Designing a nanobody against a DUF5640 domain-containing protein

Target, from Arcticibacterium luteifluviistationis: MGTRSHYFEMDKKTRIYTLLSTSLFILFYFGIKHFQEINFESEIIGVWESKALNQEKFSFNFKDNKVVEIYNGDLLLEMNYSIGDVLIELIENDLVIKTYQYEIDGSVLTLEEKGDKLNFYKKEN

Starting binder, a 123-residue nanobody: QVQLVESGGGLVQAGGSLRLSCAASESISSFDAMGWFRQAPGPEREFVATILWIGGSTYYRNSVKGRFTISRDNAKNTVYLQMNNMKPEDTAVYYCAASRNWLQFLMGLADYWGQGTQVTVSS

The site lies mostly on target strands, where hydrophobic F58, F60, Y100, L111, L118 and F120 are accompanied by charged E69, E92, K98, E113, K114 and D116. The binder engages it chiefly through its CDR3 loop, helped by CDR1, CDR2 and the framework. Numbering is sequential along each chain, with no antibody scheme. All structures and binding effects here are computed rather than measured, and may be mistaken. Each candidate is built from and compared with the template, the best design so far.

1. Does the binder lose affinity with D32K, R100Y and L106F together? Prediction: yes, affinity is lost. In the template, D32 in CDR1 forms salt bridges with target K98 and K114. In CDR3, the R100 backbone hydrogen-bonds to target K114, and L106 rests against target F58 and L76. The candidate has no reliable modelled pose. A lysine facing lysines is a plausible problem, but the three replacements cannot be separated.

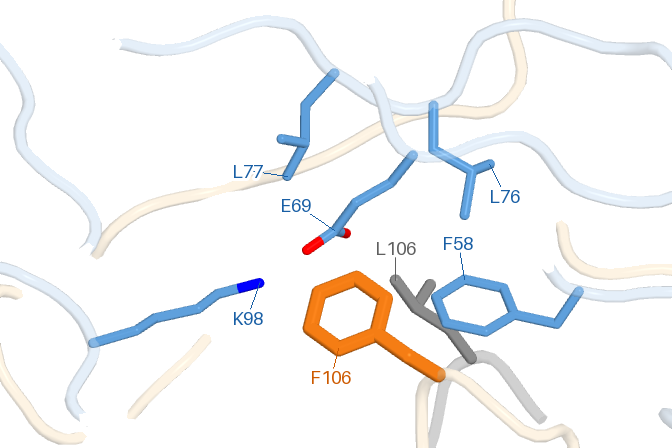
L106F near target F58, E69, L76, L77 and K98, with the old side chain gray, the new one orange and target residues blue. The close-ups each come from a single predicted structure, whose polar contacts are dashed; some don't hold up in repeat predictions, and the text doesn't count them.

2. Suppose L106S is introduced alone. What happens to binding? Prediction: probably little change. Serine keeps the contact with target F58, gives up L76 and hydrogen-bonds to target E69. The polar bond may offset the lost hydrophobic surface. The template stays.

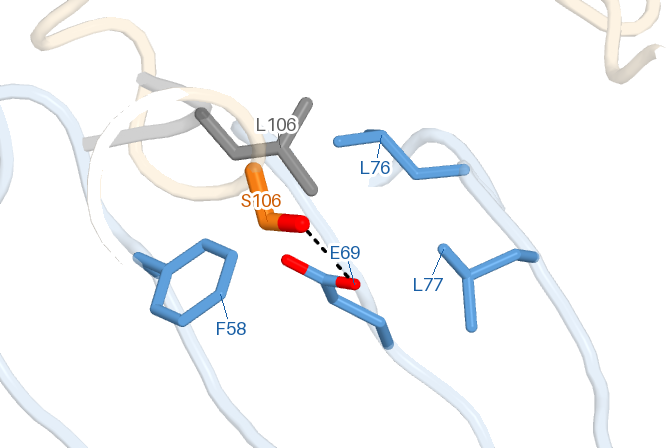
L106S with target F58, E69, L76 and L77.

3. Is the W102F candidate a poorer binder than the template? Prediction: no, it is a far better one. At this CDR3 position, tryptophan touches target E69, L77, M79 and K98, and phenylalanine keeps all but E69. The binder's L106 gains a backbone hydrogen bond to target N72, while some packing elsewhere disappears. A smaller aromatic ring may fit more easily, though the contacts hardly explain so large a gain. W102F enters the template.

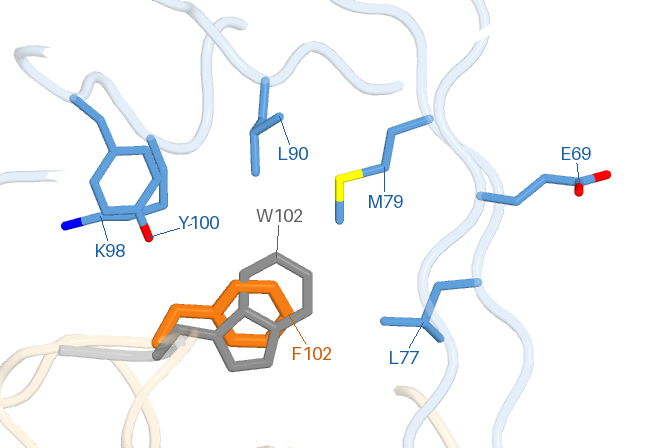
W102F with target E69, L77, M79, K98 and Y100.

4. Is the L106I candidate worse at binding than the template? Prediction: no, it is better. Leucine now lies against target F58 and I70, with its backbone bond to N72, whereas isoleucine lies against F58 and Y71. The pose moves: framework F37 and F47 meet target L53 and Y71, and Y59 in CDR2 switches its hydrogen bond from target E92 to E69. Isoleucine branches closer to the backbone, which may suit these aromatic neighbours. L106I is carried forward.

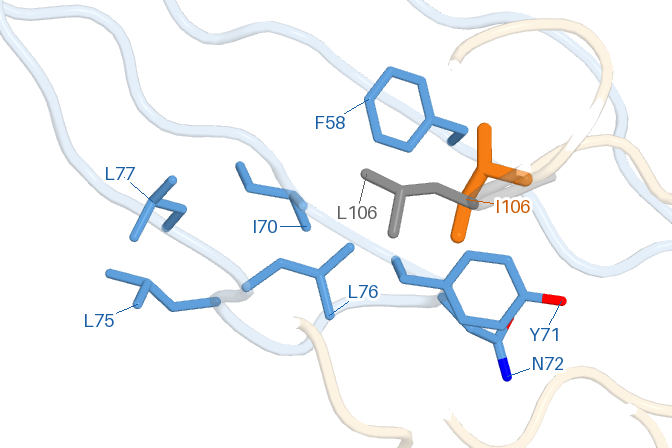
L106I with target F58, I70, Y71, N72 and L76.

5. How do R100V, F102E and M107N together alter recognition of the target? Prediction: recognition worsens sharply. The pose shifts, and valine loses the backbone bond to target K114. Glutamate trades packing on target F58 and K98 for a salt bridge with K98, but sits near the like charge of target E69. In CDR3, methionine covers target A52, F58, L118 and F120, while asparagine only grazes A52 and L118. Lost hydrophobic contact is a likely contributor, though no replacement is isolated.

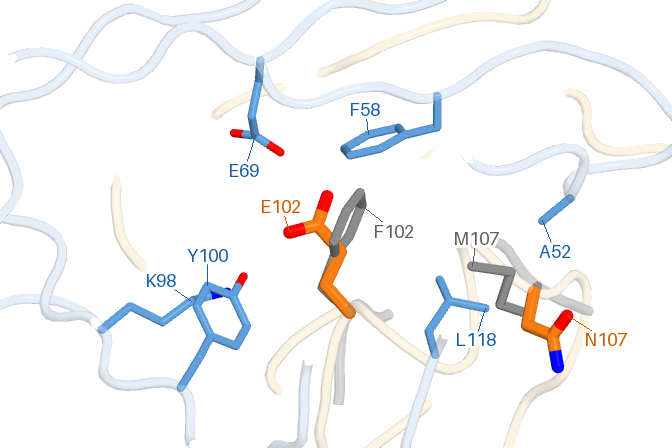
M107N and F102E near target A52, F58, E69, K98 and L118, with the old binder laid onto the new pose.

6. What is the binding consequence of S57K? Prediction: greatly reduced binding. Serine in CDR2 hydrogen-bonds to target E92, whereas lysine forms a salt bridge with it and also touches target L77. That looks attractive, but the binder's I54 and Y59 lose packing on target L95 and L76, and R100 loses its backbone bond to target K114. In this template, the local gain may come at the expense of the wider fit.

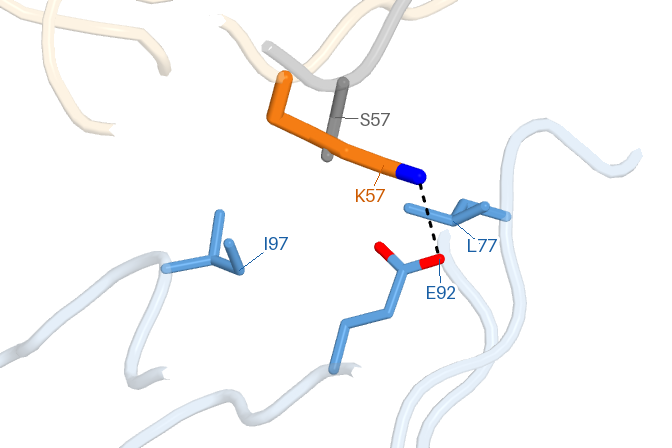
S57K with target L77, E92 and I97.

7. Does the R100L candidate lose affinity? Prediction: yes, a great deal. The backbone bond to target K114 disappears, and leucine only brushes target K98 and E113. The pose changes, taking the binder's Y59 away from target E69 and L76. A hydrophobic side chain seems poorly suited to this charged edge.

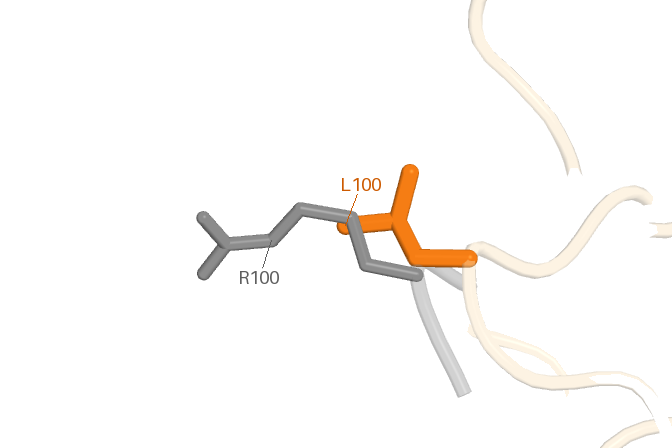
R100L, with no target residue close enough to be drawn.

8. Suppose L103F is introduced into CDR3. What happens to binding? Prediction: it probably weakens greatly. Leucine nestles among target F58, F60, Y100, L111, L118 and F120, and with phenylalanine no dependable pose emerges. Both are hydrophobic, so the likely difficulty is fitting a larger, rigid ring into this pocket.

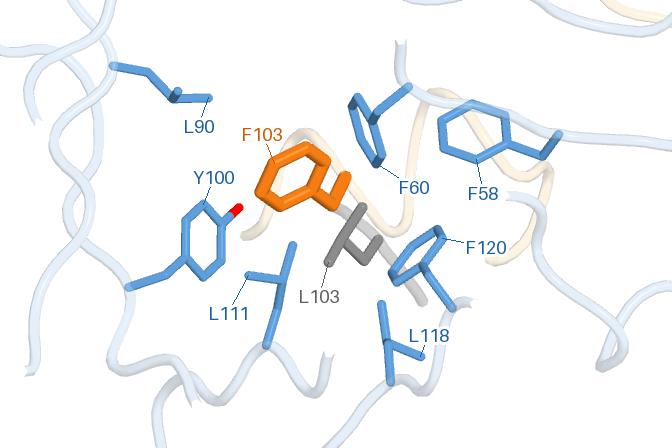
L103F with target F58, F60, Y100, L111, L118 and F120.

9. Is the N101R candidate a poorer binder than the template? Prediction: yes, far poorer. Asparagine in CDR3 lies against target E113 and hydrogen-bonds to its backbone. Arginine instead reaches target D116 for a salt bridge. The binder shifts, its F37 leaving target L53 and its S57 losing the bond to target E92. The long side chain may keep the loop from settling beside target E113.

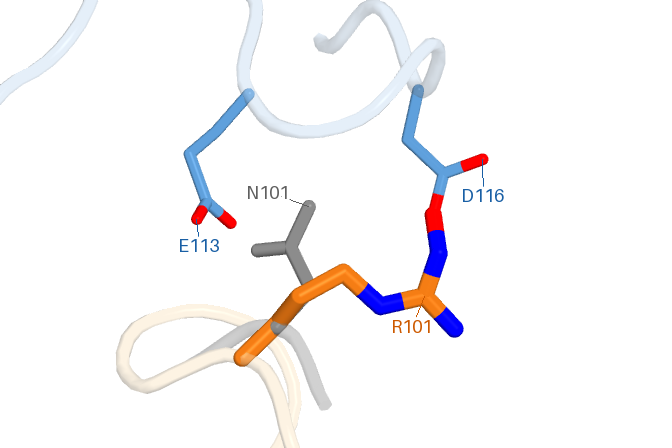
N101R with target E113 and D116.

10. Is the F102Q candidate worse at binding than the template? Prediction: yes, much worse. Glutamine keeps the contact with target K98 but loses F58. The binder's Y59 also parts from target E69, and its I106 from target Y71. A flexible amide apparently cannot supply the broad nonpolar face of a ring.

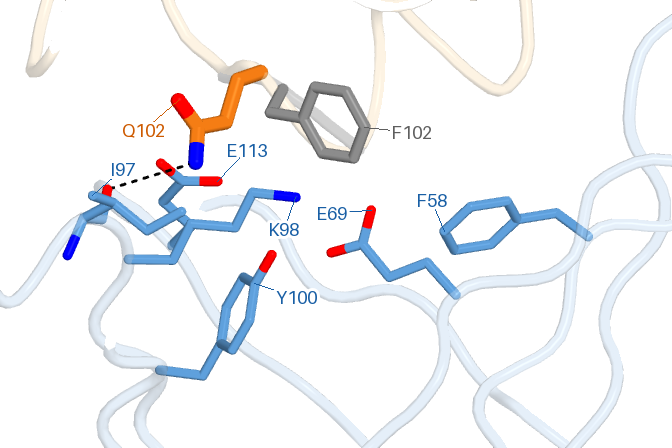
F102Q with target F58, E69, K98, Y100 and E113.

11. How does D32G alter recognition of the target? Prediction: recognition worsens greatly. Glycine makes no lasting target contact. It removes a negative charge near target E113, but also the salt bridge with target K114, and framework contacts rearrange. The salt bridge seems to be worth more than relief from that repulsion.

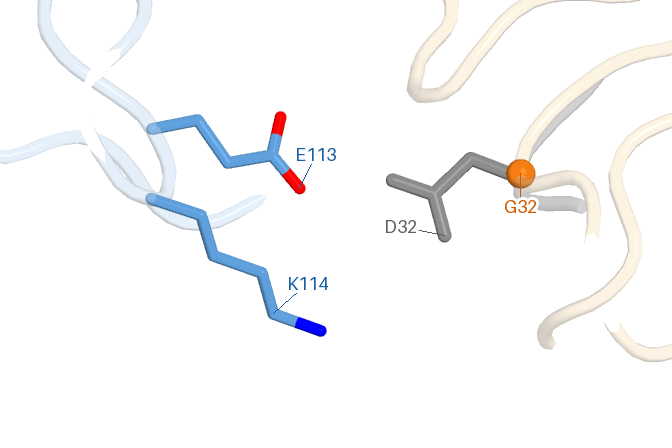
D32G with target E113 and K114.

12. What is the binding consequence of combining S57K, N101G and M107L? Prediction: enhanced binding. Lysine again meets target L77 and forms its salt bridge with E92. Glycine gives up asparagine's hydrogen bond and scarcely touches target E113, but the backbones of the binder's F102 and L103 now bond to that residue. Leucine at 107 keeps target A52 and L118, adds S50 and releases F58 and F120. Glycine may let the loop settle differently, though no replacement can be credited alone. All three enter the template, including S57K, which was unfavorable by itself.

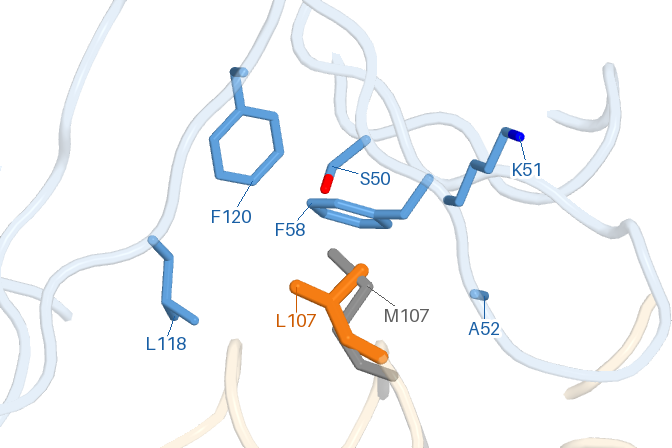
M107L with target S50, A52, F58, L118 and F120.

13. Does the binder lose affinity with K57R, R100E and I106L together? Prediction: yes, severely. Arginine at 57 keeps the salt bridge with target E92 but no longer packs against it. R100 in this template has a salt bridge with target D116 and a hydrogen bond to the target's K114 backbone, and glutamate loses both. Leucine at 106 retains target F58 but not Y71. Any of these changes could contribute.

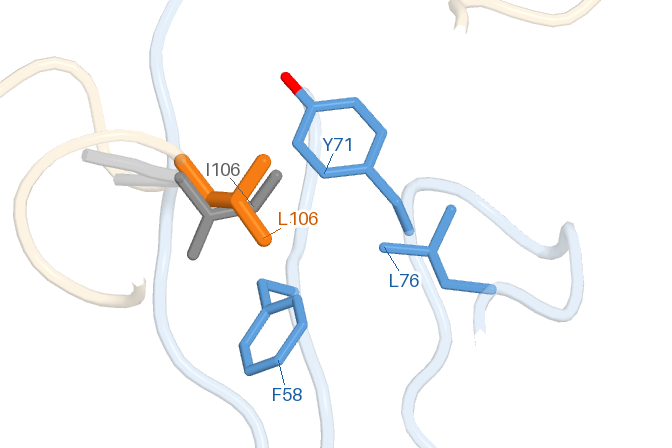
I106L with target F58, Y71 and L76.

14. Suppose D32R is introduced. What happens to binding? Prediction: it probably weakens greatly. Aspartate pairs with target K114, whereas the arginine candidate cannot be placed with confidence. The reversal presumably turns attraction into repulsion, and the glycine result suggests that losing the acid is already costly.

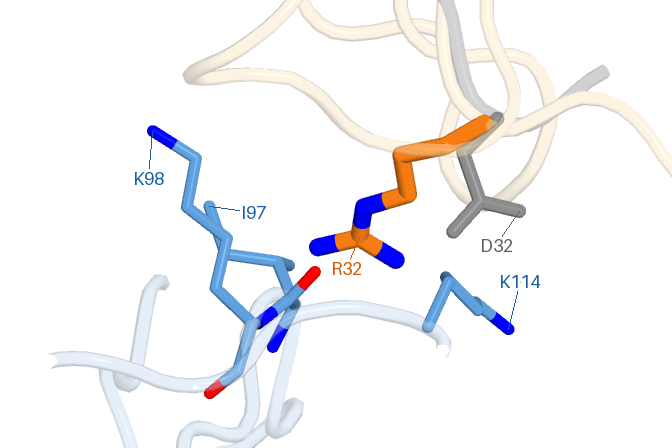
D32R near target I97, K98 and K114, with the candidate laid onto the earlier design's pose.

15. Is the candidate with I106L alone a poorer binder than the template? Prediction: yes, far poorer. Leucine again touches target F58 without Y71. The binder's F102 also loses target F58, its I54 loses target I97, and its Y59 loses the bond to target E69. This replacement could by itself account for the decline in candidate 13. The two side chains are isomers, so shape probably matters here.

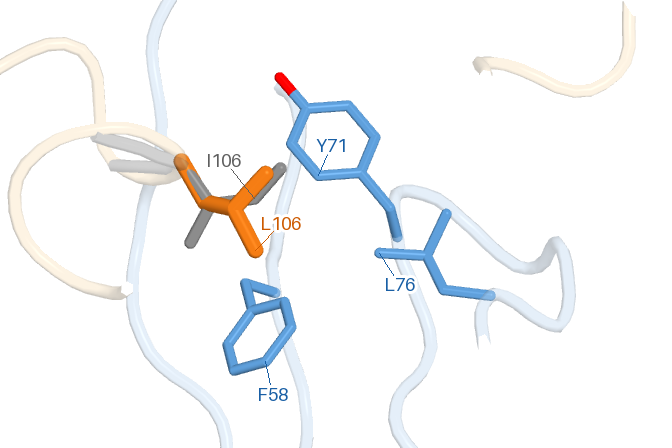
I106L alone, with target F58, Y71 and L76.

16. Is the I106A candidate worse at binding than the template? Prediction: yes, much worse. Isoleucine spans target F58 and Y71, and with alanine the model finds no trustworthy pose. A methyl group probably fills too little space. Serine is tolerated in candidate 2, but there it has a hydrogen bond and replaces leucine in a different template.

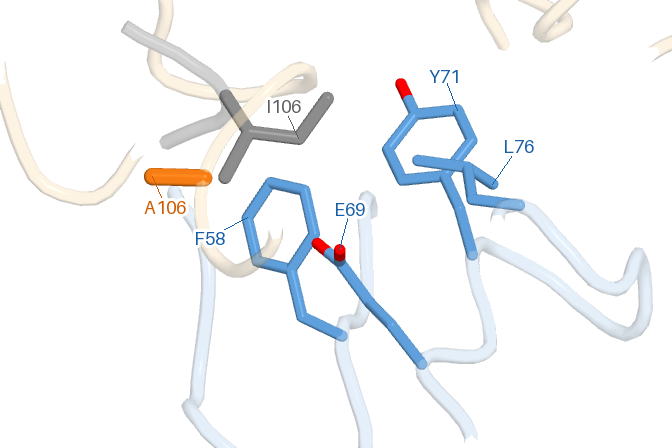
I106A with target F58, E69, Y71 and L76.

17. How do D32Y, I106E and G108W together alter recognition of the target? Prediction: recognition worsens greatly. No reliable pose is found. Tyrosine removes the charge that pairs with target K114, and glutamate puts a charge where isoleucine meets target F58 and Y71. Tryptophan adds bulk where CDR3's G108 just grazes target L53. Their separate effects are unknown.

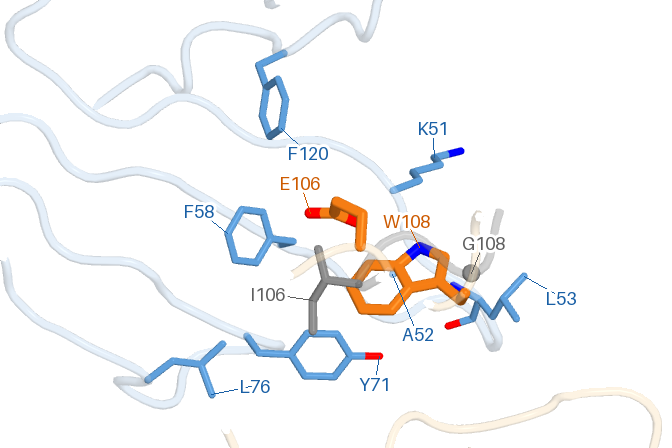
I106E and G108W near target A52, L53, F58, Y71 and L76, with the candidate laid onto the earlier design's pose.

The best design overall is candidate 12, carrying S57K, N101G, W102F, L106I and M107L. It is predicted to bind far better than the start, with a confidently modelled interface.

Final binder: QVQLVESGGGLVQAGGSLRLSCAASESISSFDAMGWFRQAPGPEREFVATILWIGGKTYYRNSVKGRFTISRDNAKNTVYLQMNNMKPEDTAVYYCAASRGFLQFILGLADYWGQGTQVTVSS

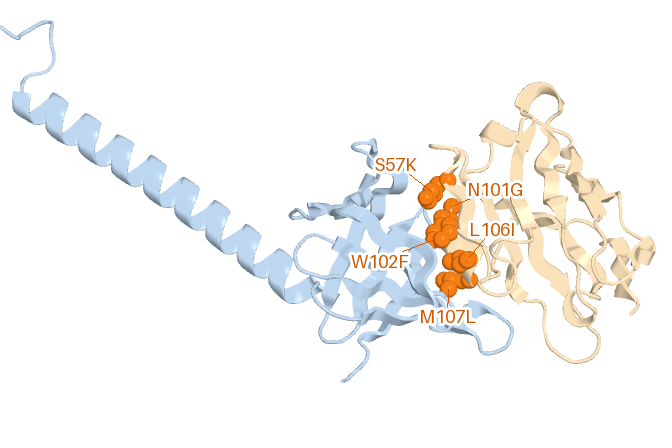
The whole final complex, with the target pale blue, the binder pale orange and side chains that differ from the start as orange spheres.

For this target, the predictions favor a closely fitted hydrophobic CDR3: phenylalanine at binder position 102 against target F58 and K98, leucine at 103 in the hydrophobic pocket, and isoleucine at 106 against target F58 and Y71. At the edges, they favor aspartate at 32 for target K114 and arginine at 100 near target K114 and D116. Lysine at 57, glycine at 101 and leucine at 107 are supported only as a set.

The predictions argue against removing the acid at 32, leucine at 100, arginine at 101, glutamine at 102, phenylalanine at 103, and leucine or alanine in place of I106. They also caution against counting on a new salt bridge when the surrounding fit suffers.